Biochemist: The problem here is to bind a surface where hydrophobic and aromatic side chains lie among acidic and polar ones, covering the greasy parts without stranding a charge. The target is an archaeal response regulatory domain-containing protein, and the starting design is a 68-residue helical minibinder.

Target: MEHGCEERVYNFLLQDERVMPGRSQTLVAGTSDLFLQSRITELAVSLGVAAYFAADSAGLKRQVTPDTVLVVLDLSDPDYDPFEAARDMKGAWPSLQILGFFPHVKAELRTQGERAGVDVIVPNSKFLETLKKVLEQEVRPPE

Starting binder: SLTVEELRKANMKEARRLAKKHGMEPDTAEFFLGLLRKAKTKAELVGIMPLFHKVMDQIKRENAAAAQ

In silico complex, binder last:
């Protein structure tokens, strides 16, 4: 099988306008950590939420829609400025809930997140537990 | 347009094919197949496949490095 066939088939399915995400609530997360992406996706699917990931502020903003119930930010991420991203998104969507997480030894990141309008901020060790609680609060219950 | 079930079947077929072709660990492959089975909407299915491909890309890089 040709190497290029794999990529074209995947891209074709993803680019099909008939597979639009607008019929599900969404979560958008700014983390490149594949373990976290896997855990976030697993939790989101269990709650009927589609999870999307971005590596920078532009990608985060591009993926937020009226169906987005939560944005998740790694406040220590070196690849983008999470505080500027939070301010921008709150400016565009004042009611959007933003959850941030940080390494507990970097306590200044909590304060910076608060100033940027991040709604819930927790240490890394509390992240997955808190994500579940917050997402359950923001998602419409299944019928 | 594709139904949810048509998209699920296509994504699961592609995931199985790529997992076999590139030697994805069975437990990792089953994690993704499990997510694809559990997803209820097209949006959820679309959200899973980019993650699958990121993990697959890491496997391809590791395989290429081991062949040095």
């Amino acid at each position: 099988m040709e190497h290029g066939c794999e990529e074209r088939v995947y891209n074709f399915l993803l680019q099909d306008e008939r597979v639009m995400p607008g019929r599900s609530q969404t979560l958008v997360a700014g983390t490149s950590d594949l373990f976290l992406q896997s855990r976030i996706t697993e939790l989101a699917v269990s709650l009927g939420v589609a999870a999307y990931f971005a590596a920078d502020s532009a990608g985060l903003k591009r993926q937020v829609t009226p169906d987005t119930v939560l944005v998740v930010l790694d406040l220590s991420d070196p690849d983008y400025d999470p505080f500027e991203a939070a301010r921008d998104m709150k400016g565009a969507w004042p009611s959007l809930q933003i959850l941030g997480f940080f390494p507990h030894v970097k306590a200044e990141l909590r304060t910076q997140g608060e100033r940027a309008g991040v709604d819930v901020i927790v240490p890394n060790s509390k992240f997955l537990e808190t994500l579940k609680k917050v997402l359950e609060q923001e998602v419409r219950p299944p019928e | 347009s594709l139904t949810v079930e048509e998209l699920r079947k296509a994504n699961m077929k592609e995931a199985r094919r790529l997992a076999k072709k590139h030697g994805m660990e069975p437990d990792t492959a089953e994690f993704f197949l499990g997510l694809l089975r559990k997803a209820k909407t097209k949006a959820e299915l679309v959200g899973i496949m980019p993650l699958f491909h990121k993990v697959m890309d890491q496997i391809k890089r590791e395989n290429a490095a081991a062949a040095q």

Structural biologist: Every structure and binding effect we discuss is computed, and none is measured. Each mutant is compared with the incumbent, the best design so far.

Biochemist: Could A39G weaken the interaction with the target?

Structural biologist: Yes, it likely weakens it greatly. The binder's Ala39, in the loop before helix 3, only grazes target Val45, yet with glycine no reliable binding mode emerges. So small a contact hardly explains that; glycine may loosen the loop.

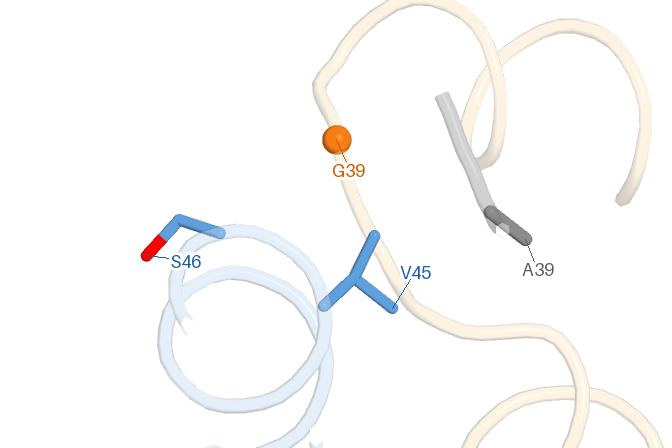
A39G near target Val45 and Ser46, overlaid on the earlier pose, with the old side chain gray, the new one orange and target residues blue. Each close-up shows one of several predicted models, with close polar atoms joined by dashes; the text follows the consensus of the predictions, so the two can differ.

Biochemist: How does E14H with G47L alter the interaction?

Structural biologist: It is predicted to be sharply diminished, with no dependable pose. The binder's Glu14, in helix 1, has no lasting target contact, while its Gly47, in helix 3, brushes target Ala51 and Tyr52. Leucine may not fit there, but either mutation could be responsible.

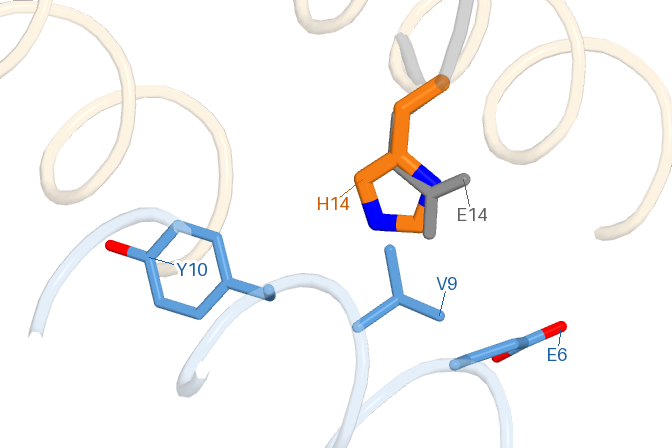
E14H overlaid on the earlier pose, beside target Glu6, Val9 and Tyr10.

Biochemist: True or false: K54Q with Q58M makes a weaker binder.

Structural biologist: True in the prediction, and much weaker. In the binder's helix 3, Lys54 rests on target Leu34 and hydrogen-bonds to target Gln37, while Gln58 just reaches that leucine. The mutant has no convincing placement. Losing lysine's reach and charge may matter, though the mutations aren't separated.

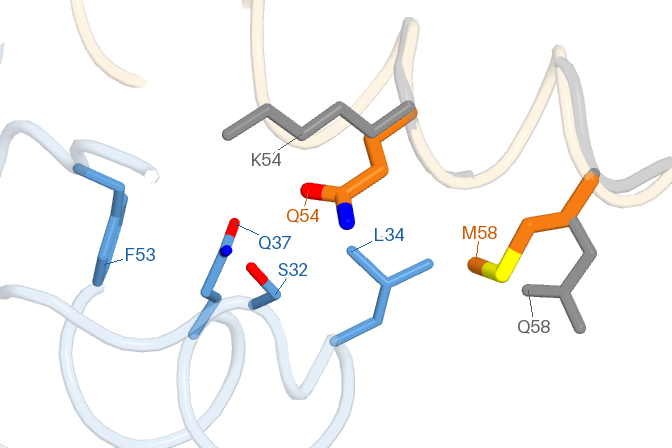
K54Q and Q58M overlaid on the earlier pose, near target Leu34 and Gln37.

Biochemist: Tell me what E14Q with L51F does to affinity.

Structural biologist: It lowers predicted affinity steeply. The binder's Leu51, in helix 3, lies against target Gln37, Ser38 and Thr41, and a phenyl ring may be too bulky there. But the mutant's pose is uncertain, and binder Glu14 changes too, so I can't blame the ring alone.

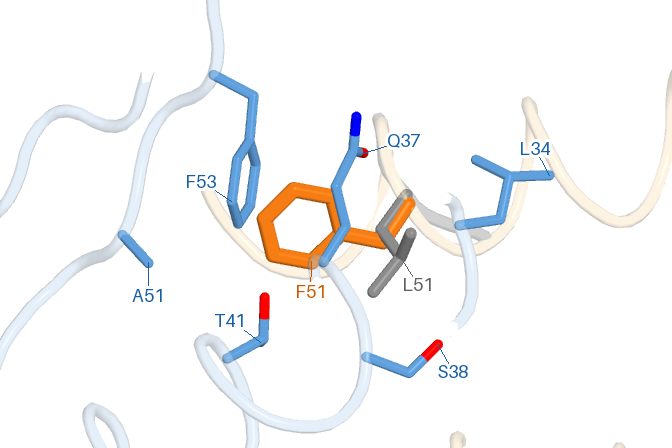
L51F overlaid on the earlier pose, among target Leu34, Gln37, Ser38 and Thr41.

Biochemist: What is the net effect of S1Q with K21I?

Structural biologist: A large net loss in computed binding, with no trustworthy pose. The binder's terminal Ser1 touches target Arg18, and its Lys21, in helix 1, forms a salt bridge with target Glu6. Isoleucine can't form that ion pair, a plausible but unisolated cause.

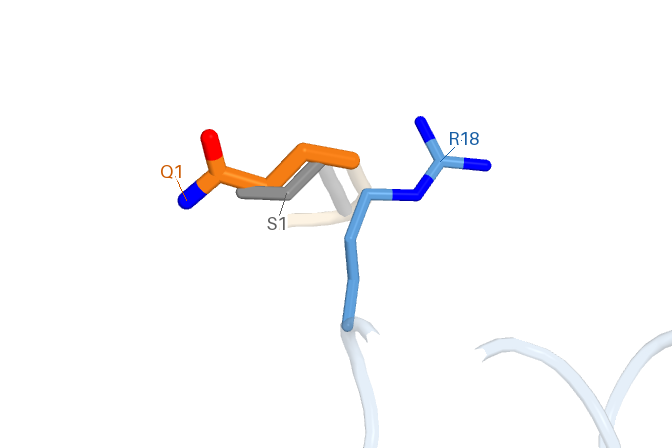
S1Q overlaid on the earlier pose, next to target Arg18.

Biochemist: Is binding worse or better with E44A and K54S?

Structural biologist: Far worse, by prediction, and again the binder finds no settled position. Its Glu44, early in helix 3, covers target Gly48, Val49 and Ala50, and its Lys54 reaches target Leu34 and Gln37. Shortening both probably strips contact from two separate patches.

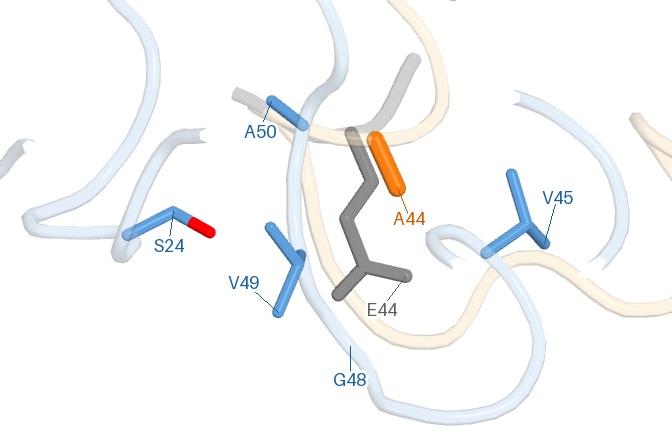
E44A with target Val45, Gly48, Val49 and Ala50.

Biochemist: Could E14K by itself weaken the interaction?

Structural biologist: Yes, it is expected to weaken it severely, leaving no credible pose. The contacts don't explain this, since binder Glu14 holds nothing steadily in the starting design. It does show that changing this position can be enough, which further clouds the paired mutations at binder positions 47 and 51.

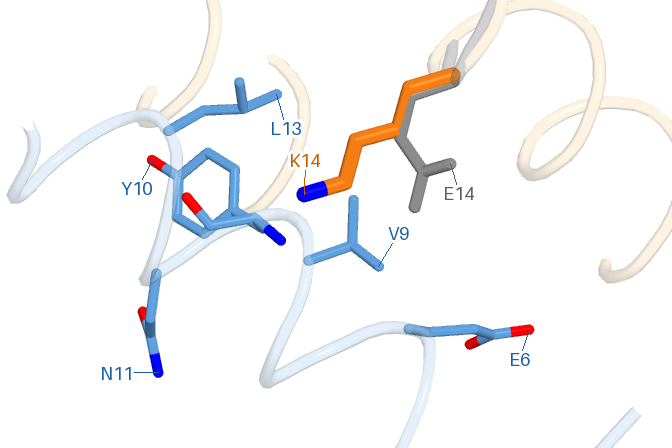
E14K overlaid on the earlier pose, near target Glu6, Val9, Tyr10 and Leu13.

Biochemist: How does H53K alter the interaction?

Structural biologist: The modelled interaction is diminished. The binder's His53, in helix 3, leans on target Tyr10, whereas lysine finds no stable partner. Binder Asn11 gains contact with target Leu13, and binder Thr41 a hydrogen bond to target Ser24, but apparently these don't compensate. The starting design remains the incumbent.

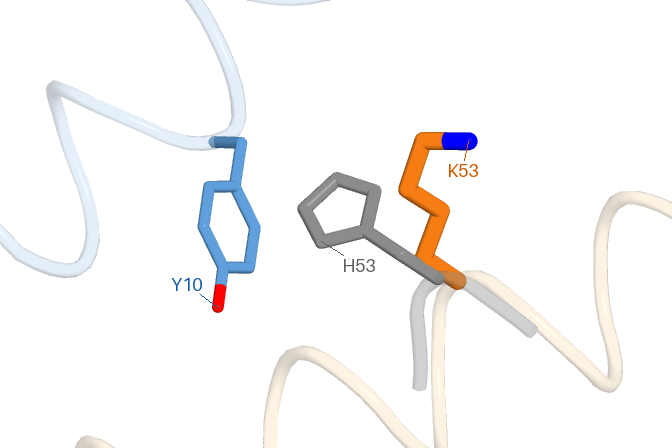
H53K beside target Tyr10.

Biochemist: True or false: E44M together with H53K makes a weaker binder.

Structural biologist: False; it is predicted to bind far more strongly. Binder Met44 lies over target Val45, Gly48 and Ala50, where glutamate covered Gly48, Val49 and Ala50. Binder Lys53 now rests on target Tyr10, and the hydrogen bond from binder Thr41 to target Ser24 appears again.

Since H53K alone does worse, methionine makes the difference between these two mutants. I infer that this nonpolar patch prefers a long, uncharged side chain to a carboxylate. Both mutations enter the new incumbent.

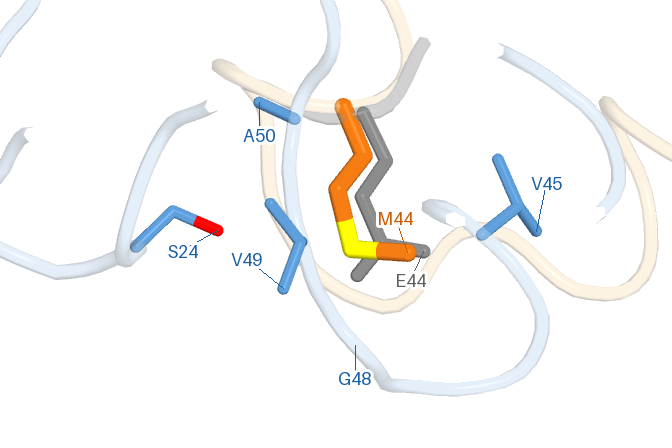
E44M with target Val45, Gly48, Val49 and Ala50.

Biochemist: What does S1T with L2M do to affinity?

Structural biologist: It leaves predicted affinity about unchanged. In the incumbent, both of these N-terminal binder residues skim target Asp16. Thr1 gives that up, while Met2 settles against target Phe12. This looks like an exchange of peripheral contacts, and neither mutation is kept.

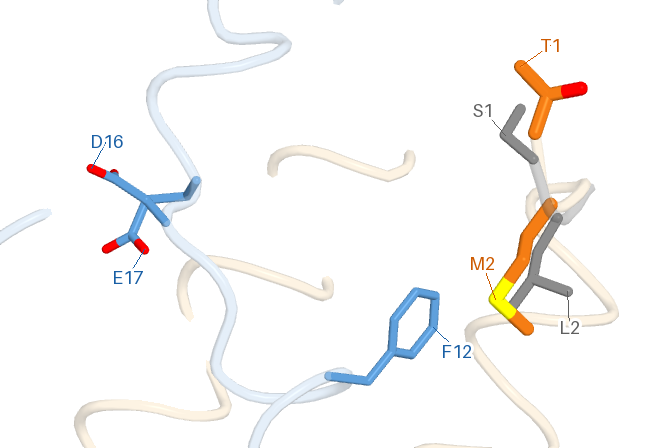
S1T and L2M near target Phe12, Asp16 and Glu17.

Biochemist: What is the net effect of L2R with M44V?

Structural biologist: A net loss in modelled binding. Binder Arg2 turns a glancing contact with target Asp16 into a salt bridge, and binder Val44 still touches methionine's patch, plus target Val49. However, binder Thr41 stops packing against target Ser24, and binder Ala43 loses its backbone hydrogen bond to target Tyr52. Short, branched valine may seat the start of helix 3 less well, though arginine's part is unresolved.

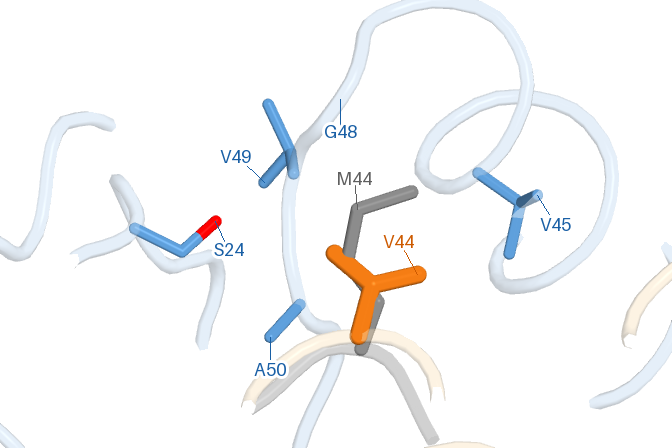
M44V with target Ser24, Val45, Gly48, Val49 and Ala50.

Biochemist: Is binding worse or better with M44S and K53N?

Structural biologist: Much worse, as computed. Binder Ser44 scarcely reaches target Val45, Gly48, Val49 and Ala50, although binder Asn53 still meets target Tyr10. The binder shifts, and its Thr41 loses the hydrogen bond to target Ser24. A small polar residue probably leaves the patch poorly covered, but asparagine may contribute.

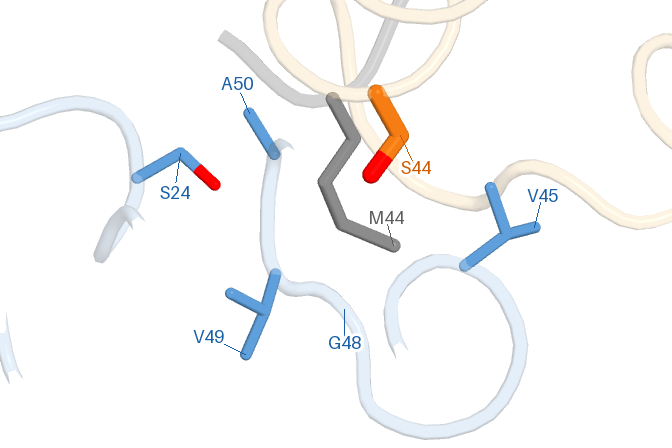
M44S with target Ser24, Val45, Gly48, Val49 and Ala50.

Biochemist: Could P50K weaken the interaction?

Structural biologist: Unlikely; it should strengthen it. The binder's Pro50, within helix 3, has no persistent partner. Lysine lies against target Leu14 and Tyr52, and binder His22 gains a hydrogen bond to target Glu6. The benefit might come from that packing, or from restoring the backbone hydrogen-bond donor that proline lacks. P50K joins the incumbent.

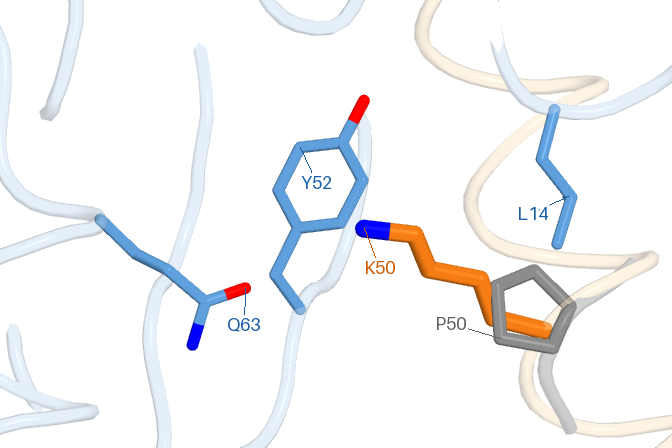
P50K with target Leu14, Tyr52 and Gln63.

Biochemist: How does L51A with F52M alter the interaction?

Structural biologist: It is heavily diminished in the prediction, with no well-defined complex. In the incumbent, binder Leu51 covers target Gln37, Ser38 and Thr41, while binder Phe52 meets target Tyr10. Trimming one and removing the other's ring probably undermines helix 3's packing, in unknown proportions.

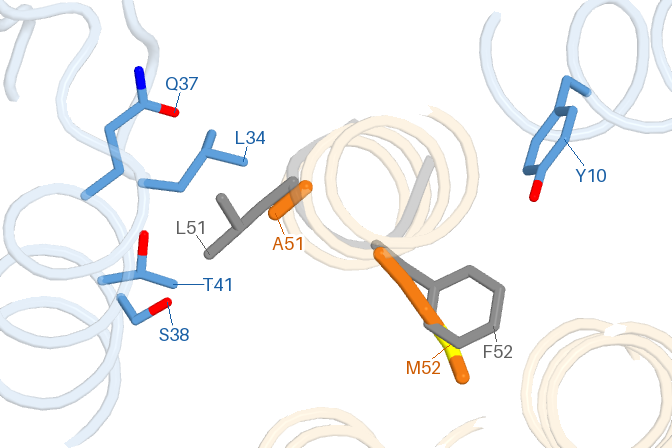
L51A and F52M overlaid on the earlier pose, near target Tyr10, Gln37, Ser38 and Thr41.

Biochemist: True or false: L18V with V46P makes a weaker binder.

Structural biologist: True, it is predicted to be weaker. At binder position 18, in helix 1, valine keeps target Glu6 but loses Tyr10. At binder position 46, in helix 3, proline keeps target Glu17 but loses Leu14. Binder Thr41 also lets go of target Ser24, and binder Lys50 of target Tyr52. Reduced hydrophobic coverage or a distorted helix could each account for it.

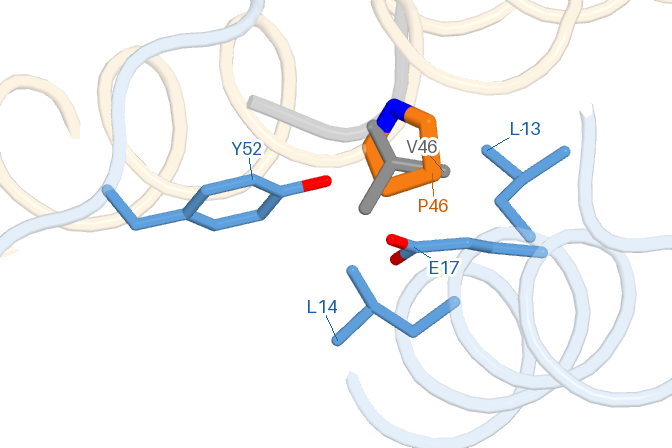
V46P with target Leu13, Leu14, Glu17 and Tyr52.

Biochemist: Tell me what K50T does to affinity.

Structural biologist: Predicted affinity barely moves. Binder Thr50 only grazes target Leu14 and misses target Tyr52. Elsewhere, binder Leu7 gains target Leu13, while binder Phe52 loses target Tyr10. Lysine's packing thus seems dispensable, suggesting that its advantage comes largely from replacing proline. The incumbent keeps lysine.

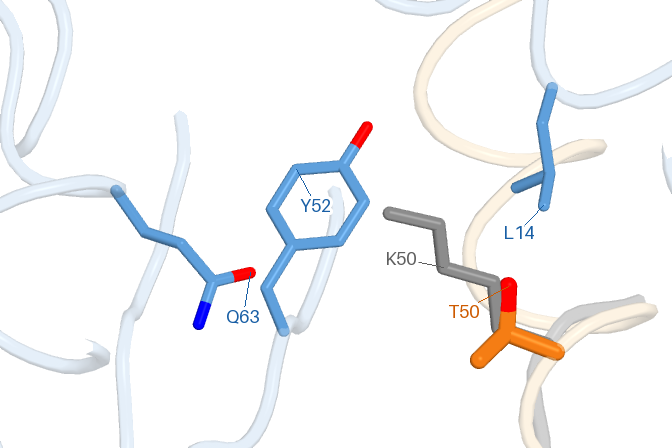
K50T with target Leu14, Tyr52 and Gln63.

Biochemist: What is the net effect of K42M with L51H?

Structural biologist: Essentially none on computed binding. At the start of the binder's helix 3, Met42 trades lysine's faint touch on target Asp16 for packing against target Pro21. Binder His51 leaves target Thr41, reaches Leu34, and hydrogen-bonds to Gln37 and Ser38, including the serine's backbone. Binder Gln58 also settles on target Leu34.

Meanwhile, binder Leu18, Lys21 and His22 all lose target Glu6. The gains and losses may cancel, and neither mutation is carried forward.

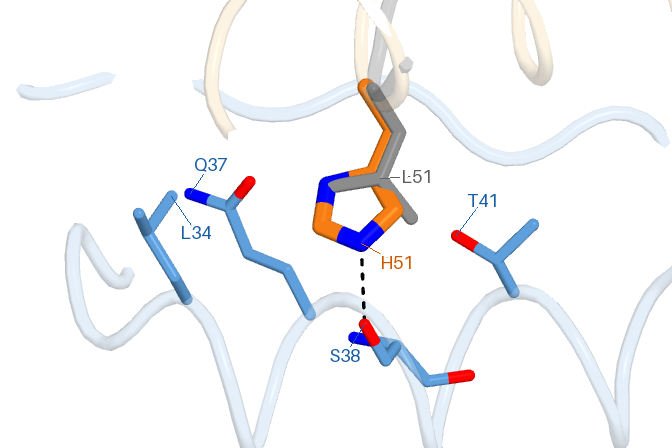
L51H with target Leu34, Gln37, Ser38 and Thr41.

Biochemist: Which design comes out best overall?

Structural biologist: The one carrying E44M, P50K and H53K. It is predicted to bind far better than the starting design, with a confidently modelled interface.

Final binder: SLTVEELRKANMKEARRLAKKHGMEPDTAEFFLGLLRKAKTKAMLVGIMKLFKKVMDQIKRENAAAAQ

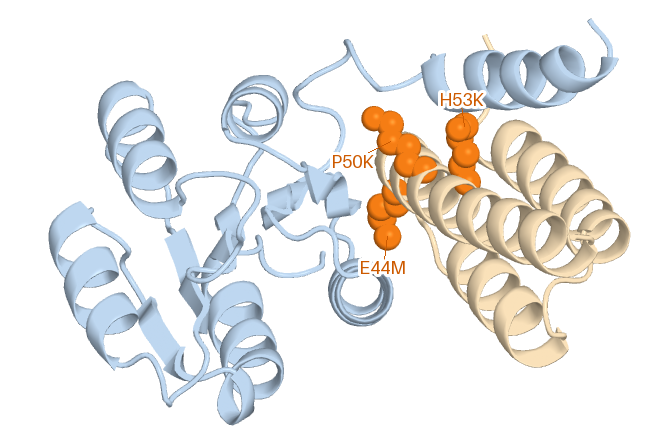
The final complex, with the target pale blue, the binder pale orange and the side chains that differ from the start as orange spheres.

Biochemist: So what does this target want from a binder?

Structural biologist: The predictions favor an interface carried mainly by the binder's helix 3. They favor a long nonpolar side chain at position 44, over target Val45, Gly48, Val49 and Ala50, and lysine or threonine in place of proline at 50. Binder Val46 covers target Leu14, and binder Leu18, Phe52 and Lys53 gather around target Tyr10. Binder position 51 seems to suit a medium-sized residue facing target Gln37 and Ser38, with Lys54 alongside, although that evidence comes from paired mutations.

Around that packing, the favored design offers complementary polar groups. Binder Lys21 and Lys60 pair with target Glu6, binder His22 hydrogen-bonds to it, and binder Lys53 pairs with target Glu7, though H53K helps only as part of the pair with E44M. Binder Thr41 and the Ala43 backbone hydrogen-bond to target Ser24 and Tyr52, respectively.

The predictions also favor keeping binder Ala39 and Glu14, the latter finally lying against target Val9 and Leu13. They argue against glycine at 39 and lysine at 14, and, less directly, against short side chains at 44 or proline at 46.